The site on this putative pre-16S rRNA nuclease posed a problem of mixed chemistry: aromatic and aliphatic side chains that favor burial lay among charged groups that need water or a polar partner. A 70-residue minibinder had to accommodate both. All structures and binding effects described here were computed, and none was measured.

Target sequence: MVWLGVDLGNARVGLALSDPELTFAHPAGNIHVAGDYFFAIDEVLNVIEDEHVDHVIVGLPLQMDGTEGKSAKKARRWAANLEKRLQAESEDSDSTEYQIPQVSLIDERLTTVSAHRQLFEAHKASNKHRPVVDQQSAVVILQTALDRTREQ

Starting binder: HRSEEELEEELRRELIELAPRFAPHLRRYFERYGPRLSGEEARDALEINFGVFIQQLGLLVEDYERARRQ

Predicted starting complex, target first:
């Protein structure tokens, strides 16, 4: 079972996956969206099923002062919709062993506390307009969540 | 508080556990995604994957240094 990281964007939704040992995140693709990332929910559900994901980590874009603006509220609605869809699939499966994947939001401001963040961000800036580089935010989101689990 | 010897042994143990996990992780990534990557994309993917690994090594060293200064 692996974890999935999700970076919700207006042009694309970035994905990251963990190894089964929950140690490292890697890029796992982009989903193109036509200005509304709610269109990505079906493809995310496919990834969850195909990759046997048991935790989904969604980036929460809080405002700089820590309050929720429109972007953060939309991300919460997206996560709630994903949870609803996962619940519905559980009911349709008729499986008593189906476990609904957890969906969690992570404050994207917390993804900047690593001591090696400067090297990582400098590389990202130098590689603008690259499809794999566009997935880097999802990698950072997921890796932050993996690191927190290991610290606890 | 742990002794300096205990802290050094813990860091060594953590490094020994962490490092062998990276090569299989990188292999799985490139076996899965590599055939669809251009040469430029493969270089970007390599740099991102190694960036994660180096960040994880750095966190272990920072934890050791923090504990030693206490």
């Amino acid at each position: 079972m692996v974890w999935l990281g999700v970076d919700l964007g207006n042009a694309r939704v970035g994905l990251a996956l963990s190894d089964p040992e929950l140690t490292f995140a890697h890029p796992a693709g982009n989903i193109h969206v036509a200005g509304d990332y709610f269109f990505a929910i079906d493809e995310v559900l496919n990834v969850i099923e195909d990759e046997h994901v048991d935790h989904v980590i969604v980036g929460l874009p809080l405002q700089m002062d820590g309050t929720e603006g429109k972007s953060a509220k939309k991300a919460r609605r997206w996560a709630a919709n994903l949870e609803k869809r996962l619940q519905a699939e559980s009911e349709d499966s008729d499986s008593t062993e189906y476990q609904i994947p957890q969906v969690s939001l992570i404050d994207e401001r917390l993804t900047t506390v690593s001591a090696h963040r400067q090297l990582f961000e400098a590389h990202k800036a130098s590689n603008k307009h690259r499809p794999v580089v566009d997935q880097q935010s999802a990698v950072v989101i997921l890796q932050t969540a993996l690191d927190r689990t290991r610290e606890q | 508080h742990r002794s300096e010897e205990e802290l050094e042994e813990e860091l060594r143990r953590e490094l020994i556990e962490l490092a062998p996990r990276f090569a299989p992780h990188l292999r799985r990534y490139f076996e899965r995604y590599g055939p669809r990557l251009s040469g430029e994309e493969a270089r970007d993917a390599l740099e991102i994957n190694f960036g994660v690994f180096i960040q994880q090594l750095g966190l272990l060293v920072e934890d050791y240094e923090r504990a030693r200064r206490q």

The binder began with two helices against the site. Its Leu18, Phe22, His25, Val52, Phe53 and Gln56 surrounded the target's loop residue Phe24. Binder Tyr29 and Tyr33 lay along the target strand from His26 to Ala28, while binder Ile48 reached target Pro27, Val132 and Val139. Each variant was built on the running best and compared with it. All changes refer to the binder.

## Variant 1: positions 21, 28 and 44

With p.Arg21Ser, p.Arg28Val and p.Asp44Gln, predicted affinity was much lower. Arg21 had hydrogen-bonded to target Thr23, and Arg28 had rested on target Pro20. Asp44 had formed a salt bridge with target Arg130 while touching Val132 and Val133. Shorter side chains and a missing charge could each have mattered, but no reliable complex emerged to distinguish them. The starting design was kept.

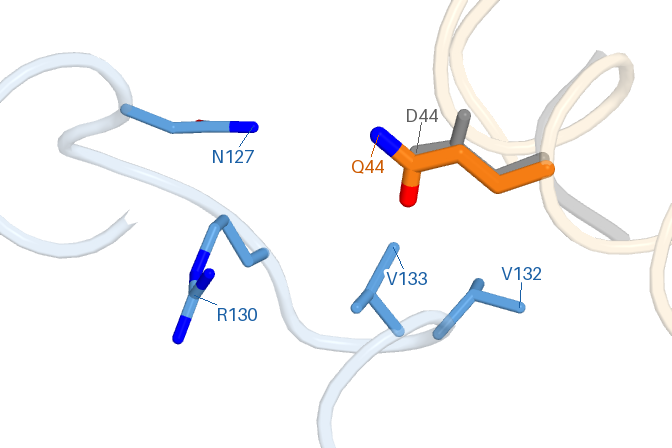
The site of p.Asp44Gln near target Arg130, Val132 and Val133, with the old side chain gray, the new one orange and target residues blue. In every panel, a dashed line is a polar contact in that particular model; the text follows the consensus of the predictions, so the two can differ.

## Variant 2: positions 29, 53 and 56

Combining p.Tyr29Ser, p.Phe53Trp and p.Gln56Asn was predicted to be strongly deleterious. Tyr29 had covered target His26 and Pro27. Phe53 and Gln56 had both met target Phe24, with Gln56 also hydrogen-bonding to Asp147 and Arg150. Serine may have left the strand uncovered, or tryptophan crowded Phe24, but the binder's placement was too uncertain to tell. None was retained.

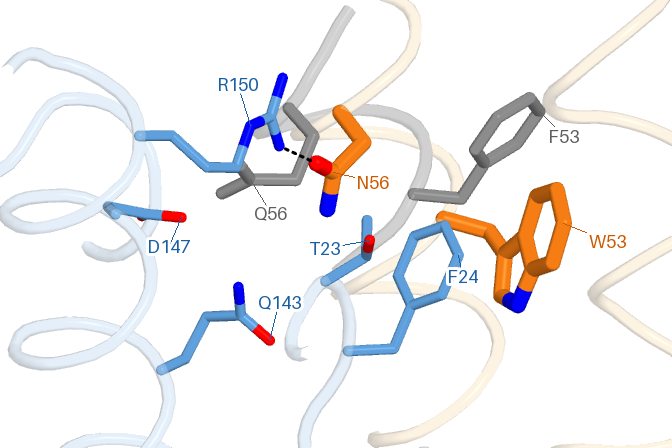
Changes p.Gln56Asn and p.Phe53Trp beside target Phe24, Asp147 and Arg150.

## Variant 3: positions 32, 55 and 56

Predicted affinity was higher after p.Arg32Lys, p.Gln55Arg and p.Gln56Asn. Lys32 preserved the salt bridge to target Glu51. Where Gln55 had touched target His116, Arg55 lay against Gln143, hydrogen-bonded to Thr144 and paired with Asp147. Asn56 stayed on target Phe24 but gave up glutamine's hydrogen bonds.

Elsewhere, binder Leu59 reached target Asp147, while binder His25 and Arg28 left target Ala25 and Pro20, respectively. Arginine's reach and charge plausibly suited this polar target helix, although its contribution was not isolated. This variant became the running best.

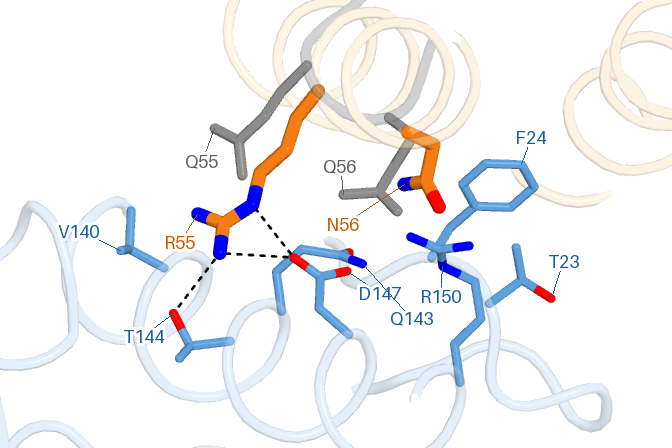
Changes p.Gln55Arg and p.Gln56Asn with target Phe24, Gln143, Thr144 and Asp147.

## Variant 4: positions 32, 54 and 56

The set p.Lys32Arg, p.Ile54Val and p.Asn56Gln lowered predicted affinity. Arg32 still bridged to target Glu51, and neither residue at binder position 54 made lasting target contact. Gln56 kept target Phe24 and regained its hydrogen bond to Asp147, and binder His25 recovered target Ala25. However, binder Arg55 lost target Gln143 and Thr144. The longer Gln56 may have competed with Arg55 near Asp147. All three changes were dropped.

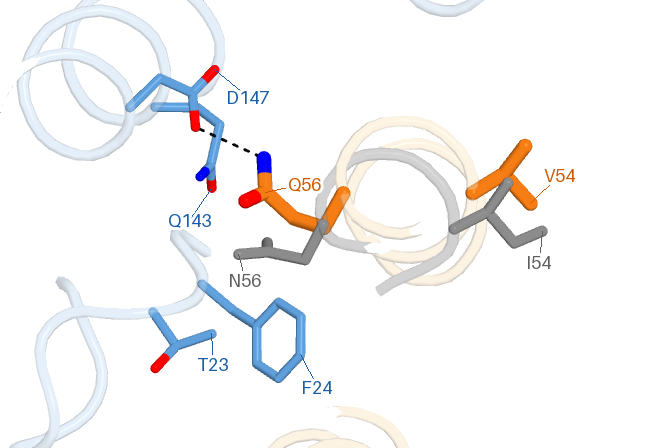
Changes p.Asn56Gln and p.Ile54Val with target Phe24, Gln143 and Asp147.

## Variant 5: position 22

On its own, p.Phe22Leu was predicted to be highly deleterious. Phe22 had sat against target Phe24, and with leucine there was no dependable binding arrangement. Leucine is hydrophobic but lacks a broad, flat face, which suggested that shape mattered here. Phe22 stayed.

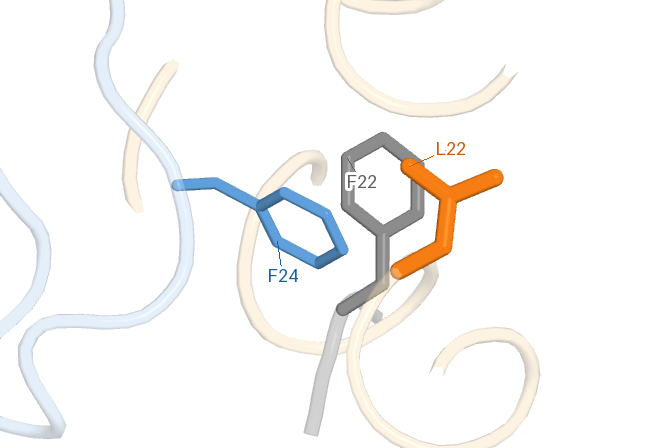
Change p.Phe22Leu next to target Phe24.

## Variant 6: positions 18, 32 and 63

Predicted affinity fell sharply with p.Leu18Arg, p.Lys32Gln and p.Asp63Glu. Leu18 had helped cover target Phe24. Arg18 instead met target Thr23 and paired with Asp147, but came close to the like-charged Arg150. Neutral Gln32 only grazed target Glu51, and Glu63 lost the bridge that Asp63 had made to target Arg150.

Binder Glu40 also parted from target Arg130, and binder Arg55 from target Gln143 and Thr144. The new ion pair apparently could not offset these losses, and the variant was discarded.

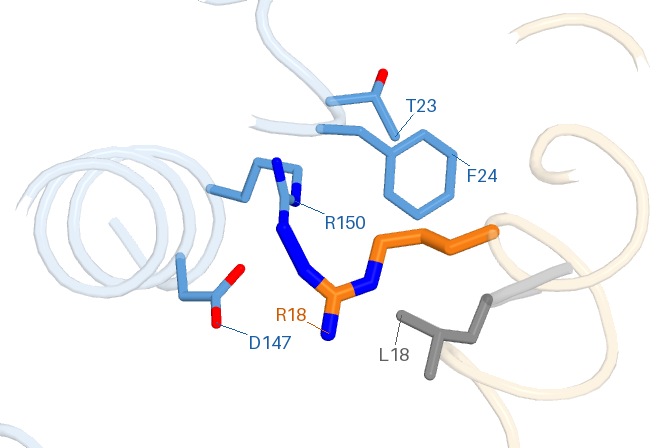
Change p.Leu18Arg with target Thr23, Phe24, Asp147 and Arg150, the old binder superimposed on the new pose.

## Variant 7: position 22

The single change p.Phe22Met gave far lower predicted affinity. The ring that had contacted target Phe24 became a flexible chain, and the complex could not be modelled with confidence. Together with the leucine result, this implied a need for aromatic packing, whether against the target or within the binder. Phenylalanine was again kept.

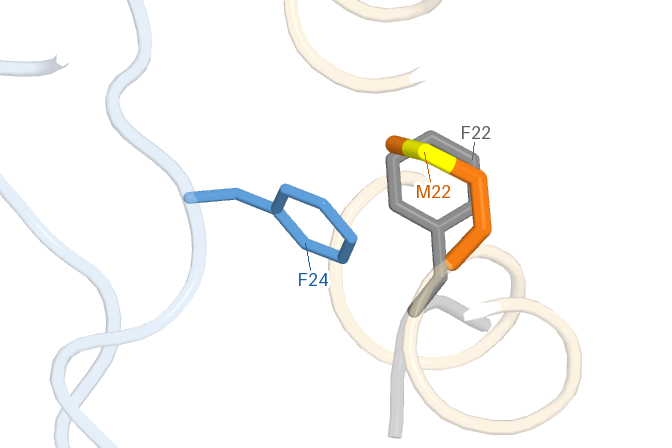
Change p.Phe22Met beside target Phe24.

## Variant 8: positions 18, 25 and 29

Together, p.Leu18Trp, p.His25Asn and p.Tyr29Gln were predicted to be severely deleterious. Leu18 had touched target Phe24, His25 had spanned target Asp19, Phe24 and His26, and Tyr29 had covered target His26 and Pro27. Trading two rings for amides probably removed packing surface, while tryptophan added bulk. No trustworthy pose resulted, and the running best stood.

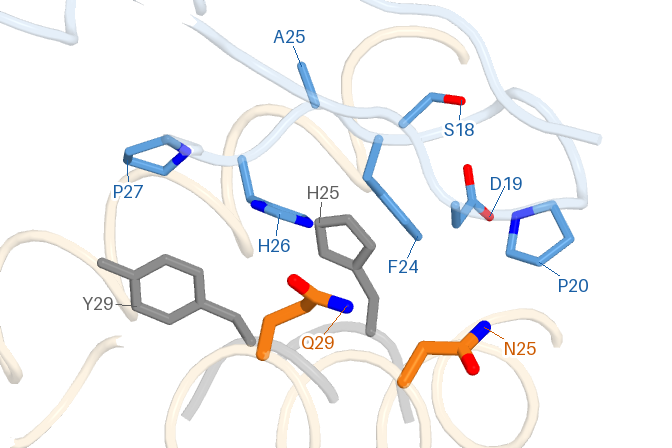
Changes p.His25Asn and p.Tyr29Gln near target Asp19, Phe24, His26 and Pro27, with the variant overlaid on the earlier pose.

## Variant 9: positions 22, 25 and 55

A large drop in predicted affinity followed p.Phe22Ala, p.His25Asp and p.Arg55Leu. Alanine removed the ring beside target Phe24, aspartate put a negative charge where His25 had touched target Asp19, and leucine could not reproduce Arg55's bonds to target Thr144 and Asp147. Any of these might explain why the binder found no settled position. The changes were abandoned.

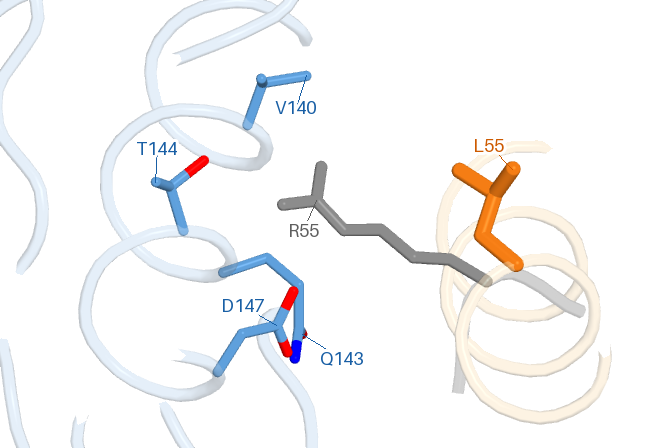
Change p.Arg55Leu facing target Gln143, Thr144 and Asp147, with the variant placed on the earlier pose.

## Variant 10: positions 21, 25 and 52

For p.Arg21Glu, p.His25Phe and p.Val52Leu, predicted affinity was much lower. In the running best, Arg21 had bonded to target Thr23 and paired with target Glu21, so reversing its charge risked repulsion. His25 and Val52 had both adjoined target Phe24, where larger replacements may not have fitted. The new contacts remained unresolved, and nothing was carried forward.

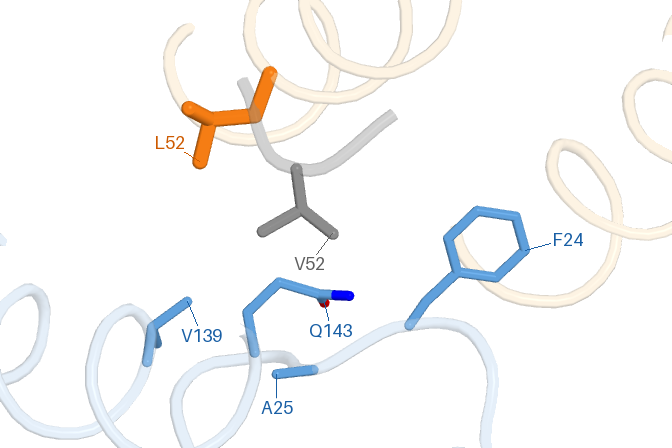
Change p.Val52Leu among target Phe24, Ala25, Val139 and Gln143, with the variant superimposed on the earlier pose.

## Variant 11: positions 21, 44 and 55

The trio p.Arg21Tyr, p.Asp44Leu and p.Arg55Lys was predicted to be strongly deleterious. Tyr21 and Leu44 lacked the charges that had paired with target Glu21 and Arg130, respectively. Lys55 remained positive but offered fewer hydrogen-bonding options toward target Thr144 and Asp147. Without a credible complex, these explanations stayed tentative. The running best was unchanged.

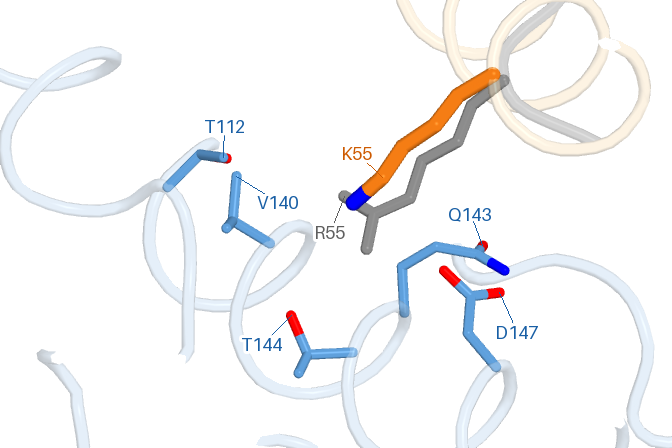
Change p.Arg55Lys near target Gln143, Thr144 and Asp147.

## Variant 12: positions 29, 37 and 48

Introducing p.Tyr29Arg, p.Leu37Lys and p.Ile48Val greatly reduced predicted affinity. Tyr29 had lain over target His26 and Pro27, and the loop residue Leu37 had just brushed target Val132. Ile48 had nestled among target Pro27, Val132, Gln136 and Val139. Adding charge and trimming isoleucine plausibly suited this largely nonpolar patch poorly, though the docking was unreliable. The set was rejected.

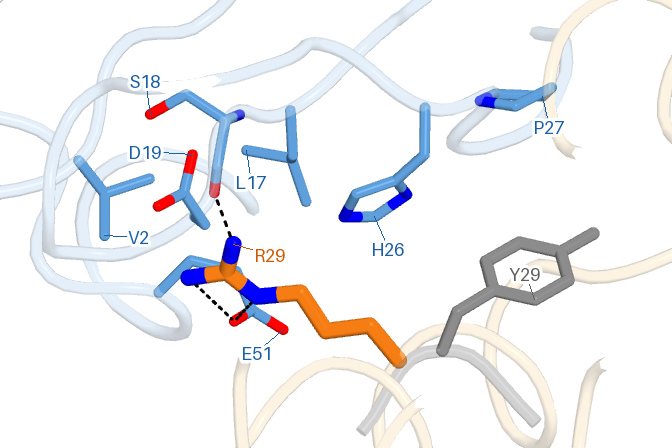
Change p.Tyr29Arg with target Asp19, His26, Pro27 and Glu51.

## Variant 13: position 32

Predicted affinity was lower with p.Lys32His alone. Lys32 had formed a salt bridge to target Glu51, which the shorter, mostly neutral histidine scarcely reached. Arginine had also made that bridge and glutamine had not, suggesting that the position called for both length and positive charge. Lys32 was retained.

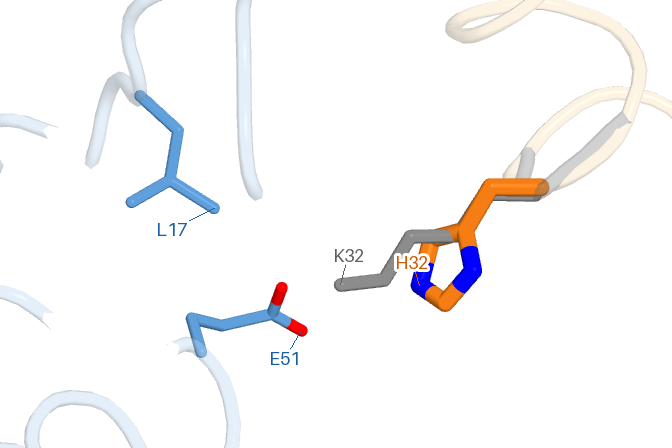
Change p.Lys32His near target Leu17 and Glu51.

## Variant 14: position 24

The lone change p.Pro24Val was predicted to be beneficial. Neither residue made persistent contact with the target, but binder Arg28 gained a salt bridge to target Glu21. Proline lacks the backbone hydrogen that a helix normally uses, so replacing it may have regularized the first helix and repositioned Arg28. The variant became the running best.

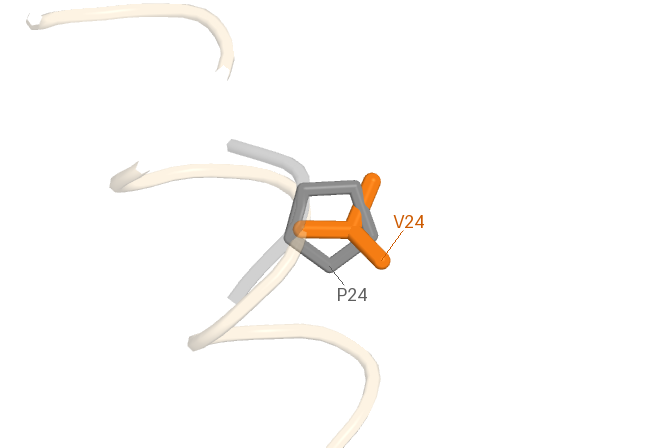
Change p.Pro24Val, with no target residue near enough to be drawn.

## Variant 15: positions 25, 33 and 55

Predicted affinity was far lower for p.His25Phe, p.Tyr33Arg and p.Arg55Phe. His25 had contacted target Phe24 and His26, and Tyr33 had rested on target His26 and Ala28. Phe25 lacked histidine's polar atoms, Arg33 replaced a ring with a charge, and Phe55 could not bridge to target Asp147. No convincing pose showed which mattered most, and all were dropped.

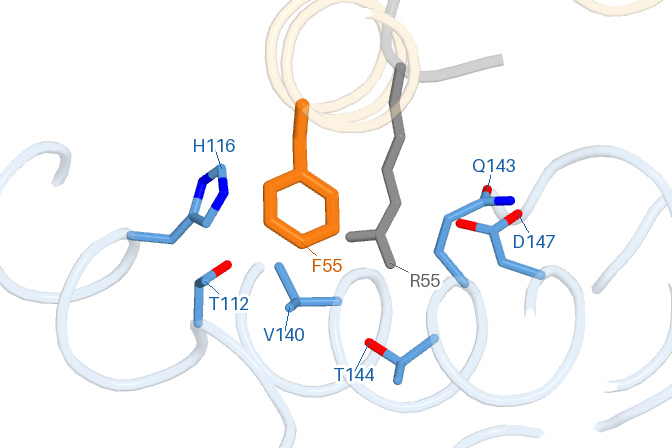
Change p.Arg55Phe beside target Gln143, Thr144 and Asp147.

## Variant 16: positions 4, 20 and 49

With p.Glu4Asp, p.Pro20Glu and p.Asn49Leu, predicted affinity was higher. Binder positions 4 and 20 had no stable target contact before or after. Asn49 had only skimmed target Ala25, His26 and Pro27, whereas Leu49 settled against His26, and binder Arg28 regained target Pro20. Better nonpolar packing or removal of another helical proline could have helped, but the effects were not separated. All three changes were kept.

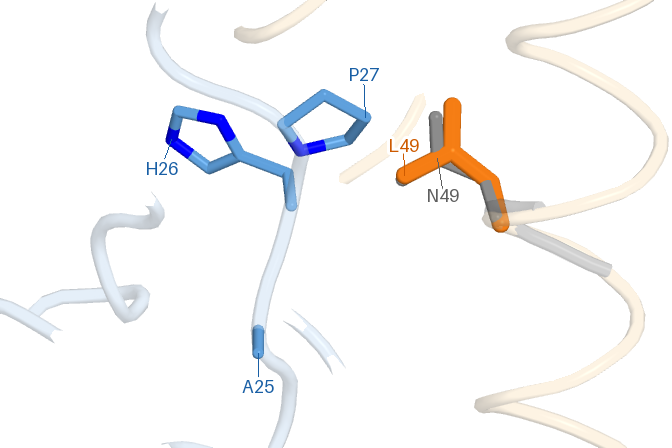
Change p.Asn49Leu with target Ala25, His26 and Pro27.

## The resulting design

Variant 16 was the best overall, with a confidently modelled interface and much higher predicted affinity than the start. It carried p.Glu4Asp, p.Pro20Glu, p.Pro24Val, p.Arg32Lys, p.Asn49Leu, p.Gln55Arg and p.Gln56Asn.

Final binder: HRSDEELEEELRRELIELAERFAVHLRRYFEKYGPRLSGEEARDALEILFGVFIRNLGLLVEDYERARRQ

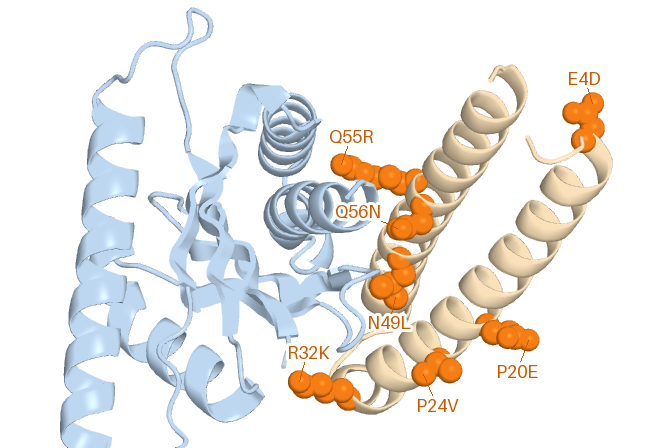
The whole final complex, with the target pale blue, the binder pale orange and side chains that differ from the start as orange spheres.

The predictions favored enclosing target Phe24 with binder Phe22, supported by Leu18, His25, Val52, Phe53 and the short amide of Asn56. Beside it, the favored design covered the target strand with binder Tyr29, Tyr33 and Leu49, and set Ile48 against target Val132 and Val139.

Around this core, the predictions favored complementary charges: binder Lys32 for target Glu51, Arg55 for target Asp147, Arg28 for target Glu21, Glu40 and Asp44 for target Arg130, and Asp63 for target Arg150. Binder Arg21 supplied a hydrogen bond to target Thr23.

Single changes gave the clearest guidance on what to avoid: leucine or methionine at binder position 22, histidine at 32 and proline at 24. With less certainty, since the changes came in groups, the predictions also argued against removing the rings along the target strand, adding bulk or charge around target Phe24, and erasing the surrounding salt bridges.